A methionine on one strand of CusF, a copper and silver efflux protein, marks the site studied here. It forms a hydrophobic patch with a leucine and a tyrosine, flanked by basic residues on one side and a loop bearing a glutamate on the other.

The target sequence is: MMRTSAISAFFSFSLRCSAVMAAVAVPLAGVSQAAEPAVQAKASGEVRRVDAANGKVTIKHGAIPELELGAMTLVYRISPELIVLVKPGDNIRFTATRTDGQYWVIAID

The starting design, a helical minibinder of 88 residues, is: GNDDDDEDDVREDIKAARKIIKKYVKKFGFSDSVKKKLIKKLKKIEYDFEKNKDGDDDKIMNALASLQILLKKIARKKKRENEEDDDE

Predicted complex (target, then binder):
């Protein structure tokens, strides 16, 4: 005697578990954050604070339309090679980018 | 750089954000619901700044940046909608 009814119920239960696992992955893939190239923007501003231990610099900058920022004061991440080039009070021209909600100085002119 | 200037910089950015929100609400016709949500976000940022004097200015400044990005995104959407209404 074939017991196809029991197999059907078992498959339905397994399908629900599989759907839960797949649903977790799909929403993150739909945000397109990983597919967009990093926007780079030239900017200028005054260095307000330098935190070399943490690789951070606070800059009061003018508008940066490419990053959708108006004039404001913002904390940027910066490499050890670049952070030694800036001091509080300096007026700098720099290249900025935003990655995953973090702002970076990637070049100083 | 003065220490007072750093605190004043954040306060100036909060004032500018409040002024820009009100200006954009009027210029682009944001709903009262959208206006209230934007002002509520700004007041939360201001409260967190006043209650956290140490170590978290990074988060305050990032929150203000995110609010400016949101405001400009809403303004672009409303500008496009306003122009499409003229095509009726």
């Amino acid at each position: 005697m074939m017991r196809t009814s029991a197999i059907s119920a078992f498959f339905s239960f397994s399908l629900r578990c599989s759907a839960v696992m797949a649903a977790v992955a799909v929403p993150l893939a739909g945000v397109s954050q990983a597919a967009e190239p990093a926007v780079q923007a030239k900017a200028s501003g005054e260095v307000r604070r330098v935190d070399a231990a943490n690789g951070k610099v606070t800059i009061k900058h003018g508008a940066i339309p490419e990053l959708e920022l108006g004039a404001m004061t913002l904390v940027y991440r910066i490499s050890p090679e670049l952070i030694v080039l800036v001091k509080p009070g300096d007026n700098i021209r720099f290249t900025a980018t935003r990655t995953d909600g973090q702002y970076w100085v990637i070049a100083i002119d | 750089g003065n220490d007072d200037d750093d605190e004043d910089d954040v306060r100036e950015d909060i004032k500018a954000a409040r002024k820009i929100i009100k200006k954009y609400v009027k210029k682009f016709g944001f709903s009262d619901s959208v206006k209230k949500k934007l002002i509520k976000k700004l007041k939360k940022i201001e409260y967190d700044f006043e209650k956290n004097k140490d170590g978290d200015d990074d988060k305050i400044m990032n929150a203000l940046a995110s609010l400016q990005i949101l405001l400009k995104k809403i303004a672009r959407k409303k500008k496009r909608e306003n122009e499409e209404d003229d095509d009726e």

All structures and outcomes here are computed predictions, untested by experiment.

At the start, the binder's third helix lays Met61 and Ala65 against the patch of target Met72, Leu74 and Tyr103, while its Asp58 and Arg76 pair with target Lys56 and Glu68, respectively. On the binder's first helix, Asp6 and Asp9 pair with target Arg48, and Asp13 hydrogen bonds to the backbone of target Thr73. Each candidate adds changes to the running best, initially this design.

The predicted binding outcome for Asp6Asn, Glu12Ala and Ala65Leu, compared with the starting design, is a large loss. Binder position 6 trades its salt bridge to target Arg48 for contact with Arg49, and position 12 stays off the interface. Leu65 meets the same patch as the alanine, but binder Met61 loses target Leu74. The leucine may be too bulky, although the lost salt bridge could also contribute.

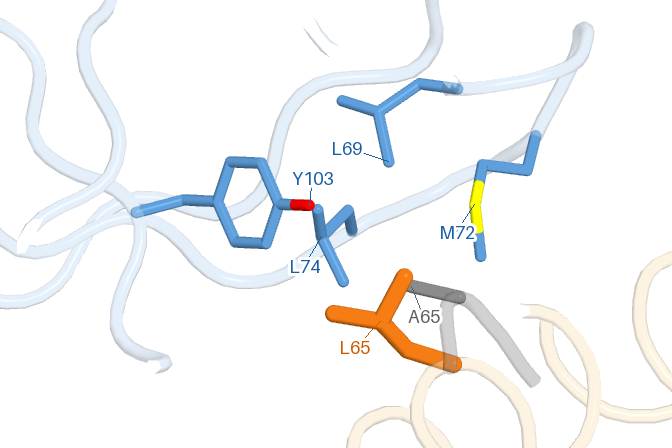
Ala65Leu, with the old side chain gray, the new one orange, and target Leu69, Met72, Leu74 and Tyr103 blue. Throughout, dashed lines are the polar contacts of just the one model drawn; the text counts only contacts that most of the models share.

The binder is changed by Asp6Thr and Asp13Asn. What follows for predicted binding is enhancement, and both are carried forward. Thr6 hydrogen bonds to target Arg49 in place of the salt bridge to Arg48. Asn13 keeps the aspartate's contact with target Met72 and its bond to the Thr73 backbone, and also rests against Thr73. A neutral amide is plausibly easier to bury there than a carboxylate, though the changes share the credit.

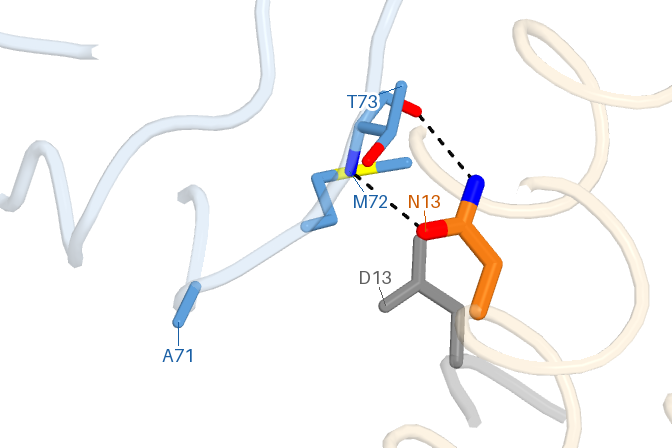
Asp13Asn beside target Ala71, Met72 and Thr73.

Ile69Val with Lys73Arg: a better binder in the prediction, and the new running best. On the third helix, the smaller Val69 leans on target Glu68, as the isoleucine does by this stage. Lys73 has no lasting partner, whereas Arg73 forms a salt bridge with that glutamate. This pairing may explain the gain, despite the like charge of target Arg98 nearby.

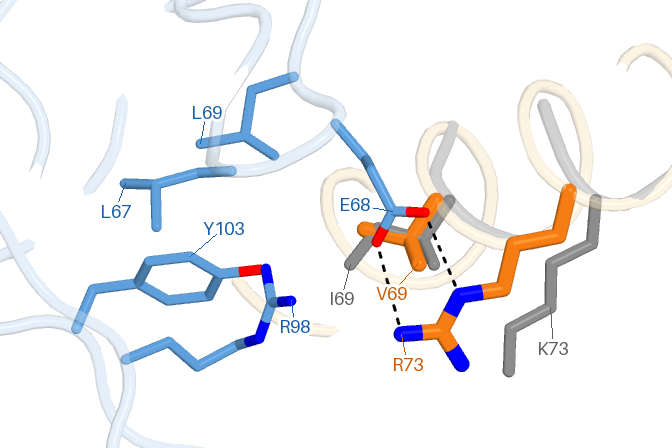
Ile69Val and Lys73Arg near target Glu68, Leu69 and Arg98.

For Ile20Arg, Asp58Glu and Lys72Tyr, the computed outcome against the running best is a gain, so all three are kept. Arg20 grazes target Gly70 and Ala71, where the isoleucine has no stable contact. Glu58 preserves salt bridges to target Lys56 and Arg77 and contact with Val75, and Tyr72 takes the lysine's place against target Glu68. Such similar contacts leave the gain largely unexplained.

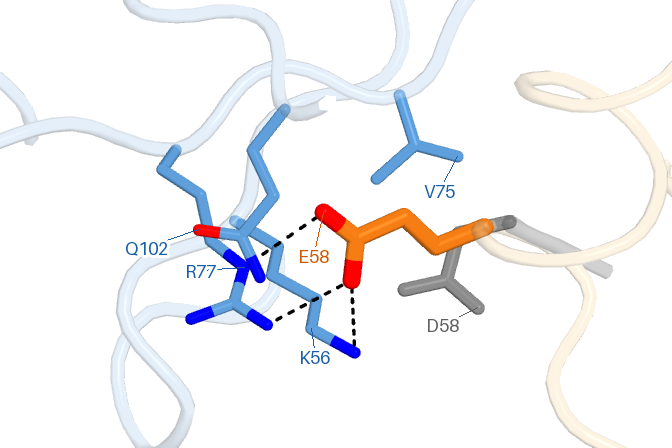
Asp58Glu among target Lys56, Val75, Arg77 and Gln102.

Next come Asp9Glu, Glu58Gln and Arg76Lys, and modelled binding is impaired. Glu9 retains the aspartate's current salt bridges, to target Arg48 and Arg49. Gln58, however, replaces ionic pairing with hydrogen bonds to target Lys56 and Gln102, and Lys76 lets go of target Glu68. Weaker charge complementarity is a likely cause.

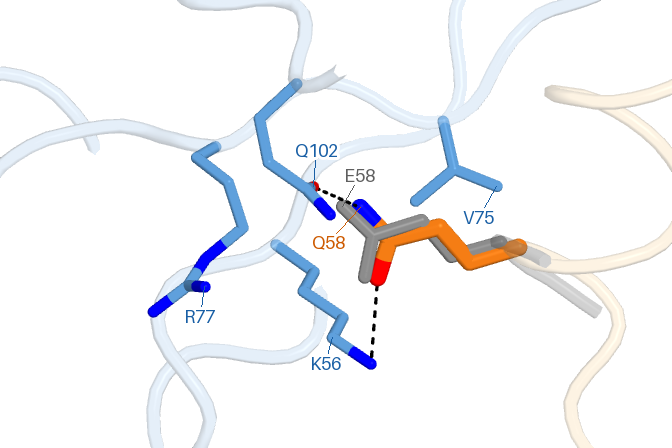
Glu58Gln among target Lys56, Val75, Arg77 and Gln102.

Thr6Ile, Asp48Glu and Gln68Asn: no appreciable change in predicted binding, so the running best stands. Ile6 touches target Arg49 without the threonine's hydrogen bond, and binder position 48 remains out of contact. Where Gln68 only skims the target loop, Asn68 bonds to the backbone of target Glu68 and rests on Leu69. Other contacts come and go, perhaps cancelling out.

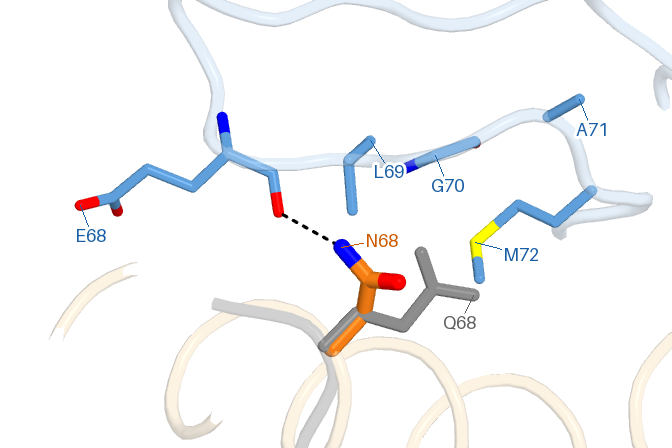
Gln68Asn beside the target stretch from Glu68 to Met72.

The expected outcome for Asp5Glu and Arg76Lys, relative to the running best, is a wash. Asp5 hardly reaches target Arg49, while the longer Glu5 forms a salt bridge with target Arg48. Lys76 again loses target Glu68. The new pairing may offset the lost one, or neither may matter much.

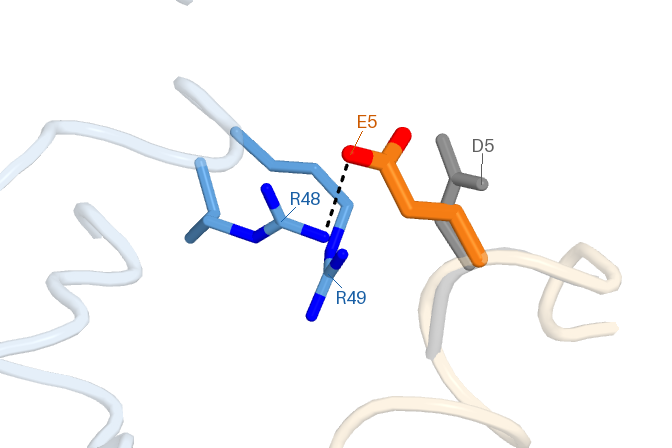
Asp5Glu near target Arg48 and Arg49.

The binder takes Thr6Ile and Met61Phe, with no net effect on computed binding. Ile6 exchanges a hydrogen bond for packing against target Arg48 and Arg49. Phe61 keeps the methionine's contacts with target Thr73 and Leu74 and adds Val75, so a ring seems to fit. Meanwhile, binder Asn62 loses its bond to the backbone of target Gly101.

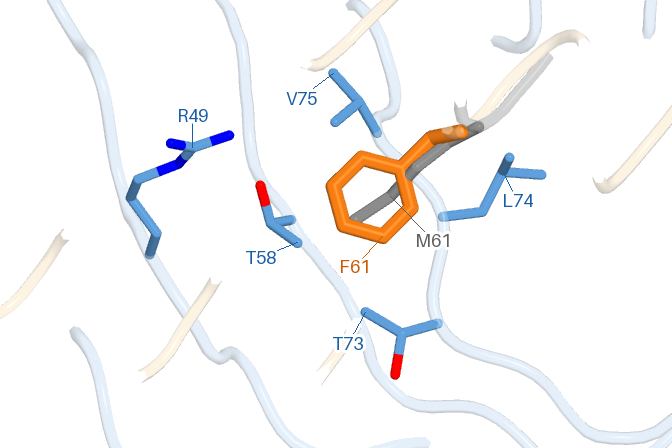
Met61Phe beside target Thr73, Leu74 and Val75.

Thr6Ile with Gln68Asn: binding is predicted to stay about level. Ile6 lies against target Arg48, Arg49 and Thr58, and Asn68 again bonds to the target loop's backbone. Target Arg49 switches partners from binder Asp9 to Asp57, and binder Asp56 loses target Lys56. The same pair fares similarly with Asp48Glu included, suggesting that this second-helix change matters little.

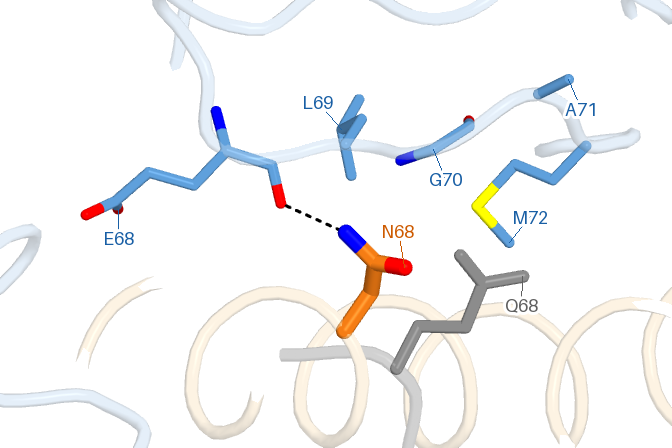
Gln68Asn with target Glu68, Leu69 and Gly70.

Against the running best, the modelled outcome for Asp9Gly, Asp57Arg and Asn62Gln is a loss. Gly9 gives up the salt bridges to target Arg48 and Arg49, and Gln62 loses the bond to target Gly101. Arg57, like the aspartate, only brushes target Val75. Removing acids near a basic surface probably hurts, and glycine may also loosen the first helix.

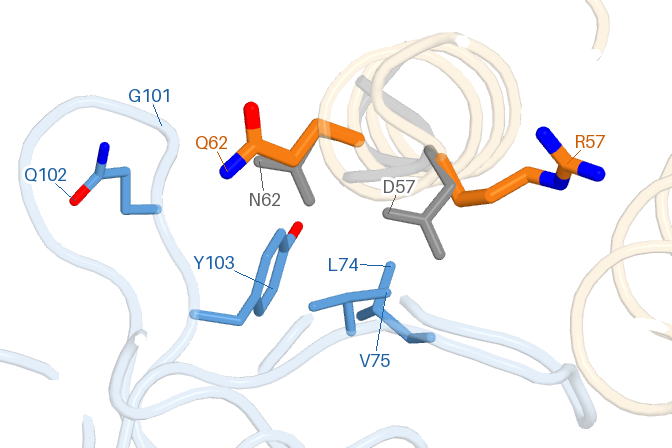
Asn62Gln and Asp57Arg near target Leu74, Val75, Gly101 and Gln102.

The binder is changed by Asp5Phe, Asn13Glu and Arg20Glu. What follows is severe impairment of predicted binding. Position 5 stays marginal, and Glu20 loses the arginine's faint touch on the target loop. Glu13 keeps the backbone bond to target Thr73 and even adds hydrogen bonding to that residue. The contacts alone do not explain the drop, but burying a charge beside target Met72 could.

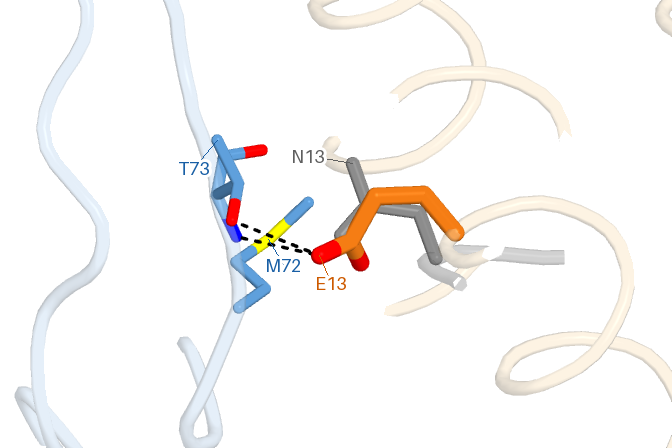
Asn13Glu beside target Met72 and Thr73.

Met61Gln, Asn62Met and Leu64Trp: a much worse binder, as computed. Gln61 bonds to the backbone of target Val75 and still meets Leu74, but leaves Thr73. Met62 rests on target Gln102 without the bond to Gly101, and Trp64 presses on target Met72, which the leucine scarcely reaches. Polarity on the patch, the lost bond and added bulk are all possible causes.

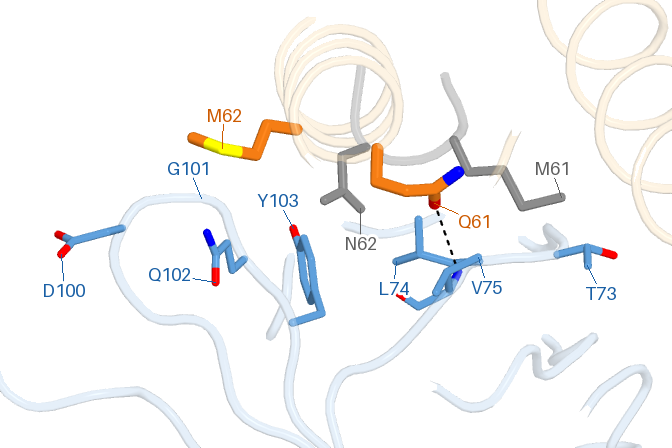
Met61Gln and Asn62Met near target Thr73, Leu74, Val75, Gly101 and Gln102.

The predicted outcome for Asp9Phe, Asp57Tyr and Arg76Tyr, set against the running best, is a loss. Phe9 lies against target Arg48, Thr58 and Thr73 but cannot form the aspartate's salt bridges. Neither tyrosine holds a contact, so position 76 forfeits its pairing with target Glu68. Aromatic packing seems a poor substitute for charge at these edges.

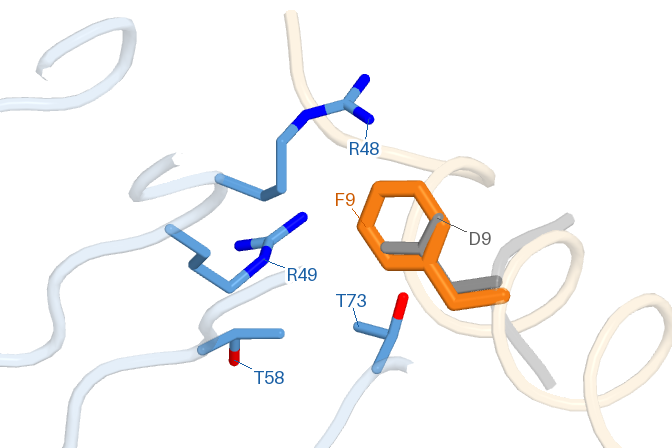
Asp9Phe among target Arg48, Arg49, Thr58 and Thr73.

With Asn2Asp, Met61Leu and Asn62Tyr, modelled binding weakens. Asp2 comes just within reach of target Arg49. Leu61 only grazes the strand that the methionine rests on, and Tyr62 swaps the bond to target Gly101 for contact with Tyr103. Binder Asp56 and Glu58 also lose target Lys56 and Arg77, respectively, as though the third helix sits less well.

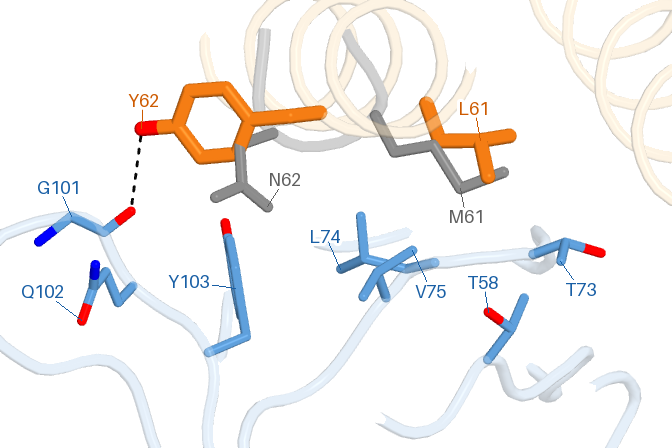
Asn62Tyr and Met61Leu near target Thr73, Leu74, Gly101 and Tyr103.

Asp5Glu, Thr6Ile and Met61Phe: essentially no change in expected binding. This time Glu5 merely skims target Arg48. Ile6 again lies on the target arginines and Phe61 extends to target Val75, while binder Asp56 and Asn62 lose their polar links. Extra packing may simply balance those losses.

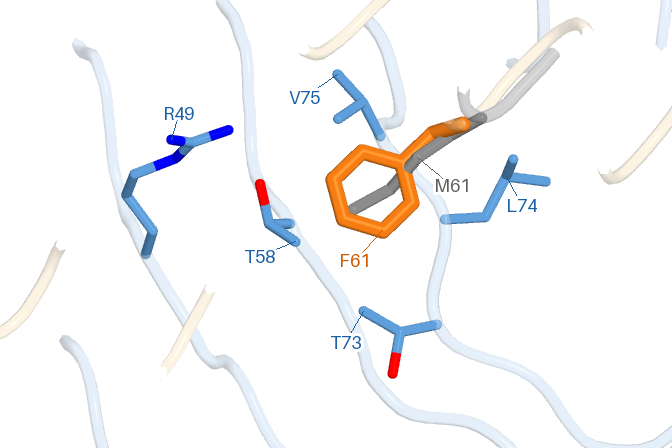
Met61Phe with target Thr58, Thr73, Leu74 and Val75.

For Gln68Asn and Leu70Glu, the computed comparison with the running best is a wash. The shorter Asn68 turns a glancing contact into backbone hydrogen bonds with target Glu68 and Gly70, while binder position 70 engages nothing before or after. The new bonds may do little more than replace bonds to water.

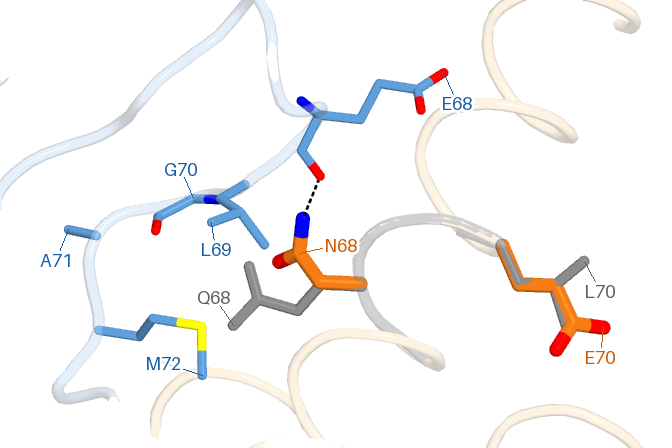
Gln68Asn and Leu70Glu with target Glu68, Leu69 and Gly70.

The binder receives Gly55Asp and Gln68Asn, and no net effect on binding is predicted. Position 55, in a binder loop, has no stable target contact with either residue. Asn68 bonds to the backbone of target Glu68, and both it and binder Tyr72 gain contact with target Leu69. Either amide appears acceptable at binder position 68.

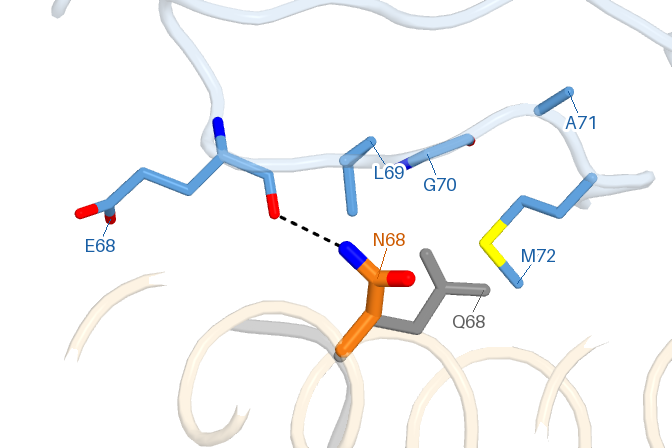
Gln68Asn alongside target Glu68, Leu69, Gly70 and Ala71.

Asp9Gln with Ala65Leu: a far worse binder in the prediction. This candidate cannot be placed reliably on the target, so its contacts cannot be read. Glutamine removes the charge that pairs with target Arg48 and Arg49, and leucine enlarges the side chain facing the patch. Both candidates carrying Ala65Leu fall sharply, which points to crowding, though each also removes an interface aspartate.

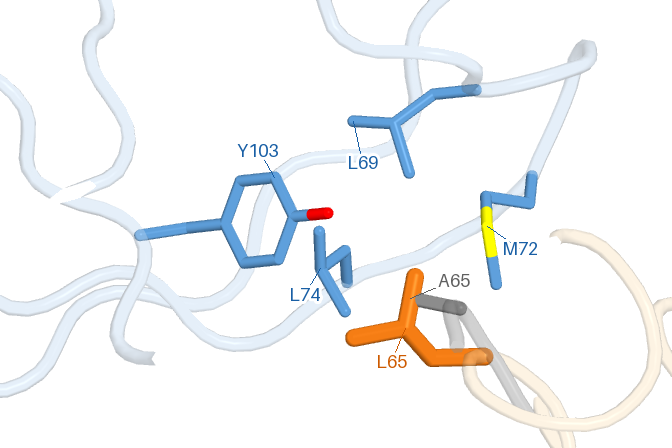
Ala65Leu with target Leu69, Met72, Leu74 and Tyr103.

The best design overall carries Asp6Thr, Asp13Asn, Ile20Arg, Asp58Glu, Ile69Val, Lys72Tyr and Lys73Arg. It is predicted to bind far better than the start, with a confidently modelled interface.

Its sequence is: GNDDDTEDDVRENIKAARKRIKKYVKKFGFSDSVKKKLIKKLKKIEYDFEKNKDGDDEKIMNALASLQVLLYRIARKKKRENEEDDDE

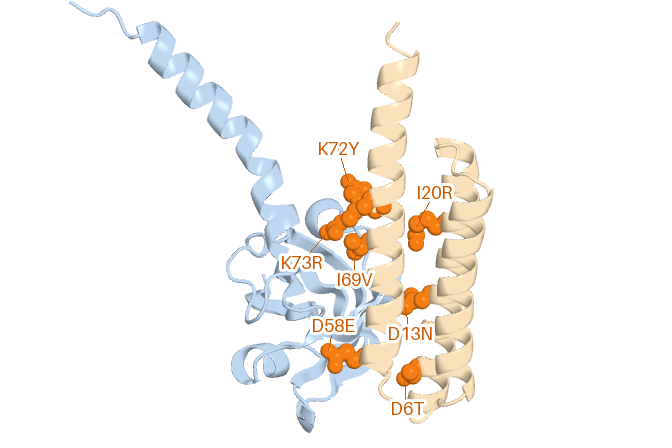
The final complex, with the target pale blue, the binder pale orange and side chains that differ from the start as orange spheres.

The predictions favor a binder with an uncharged center and complementary charges on either side. Over target Met72, Leu74 and Tyr103, they favor a small Ala65 and a hydrophobic Met61, with phenylalanine tolerated at 61. Next to these, binder Asn13 and Asn62 offer neutral amides to the backbone of target Thr73 and Gly101.

On the basic side, the favored residues are mostly acids: binder Asp9 for target Arg48 and Arg49, supported by binder Thr6, and binder Asp56 and Glu58 for the target's Lys56 and Arg77 region. On the other side, binder Arg73 and Arg76 pair with target Glu68, while binder Val69 and Tyr72 lie against it.

Because the changes come in groups, these preferences remain inferences. The predictions argue against bulk at binder position 65, an acid at 13, glutamine or leucine at 61, larger residues at 62, and loss of the negative charge at 9 or 58. They show no clear reward for added contacts that come at the expense of existing ones.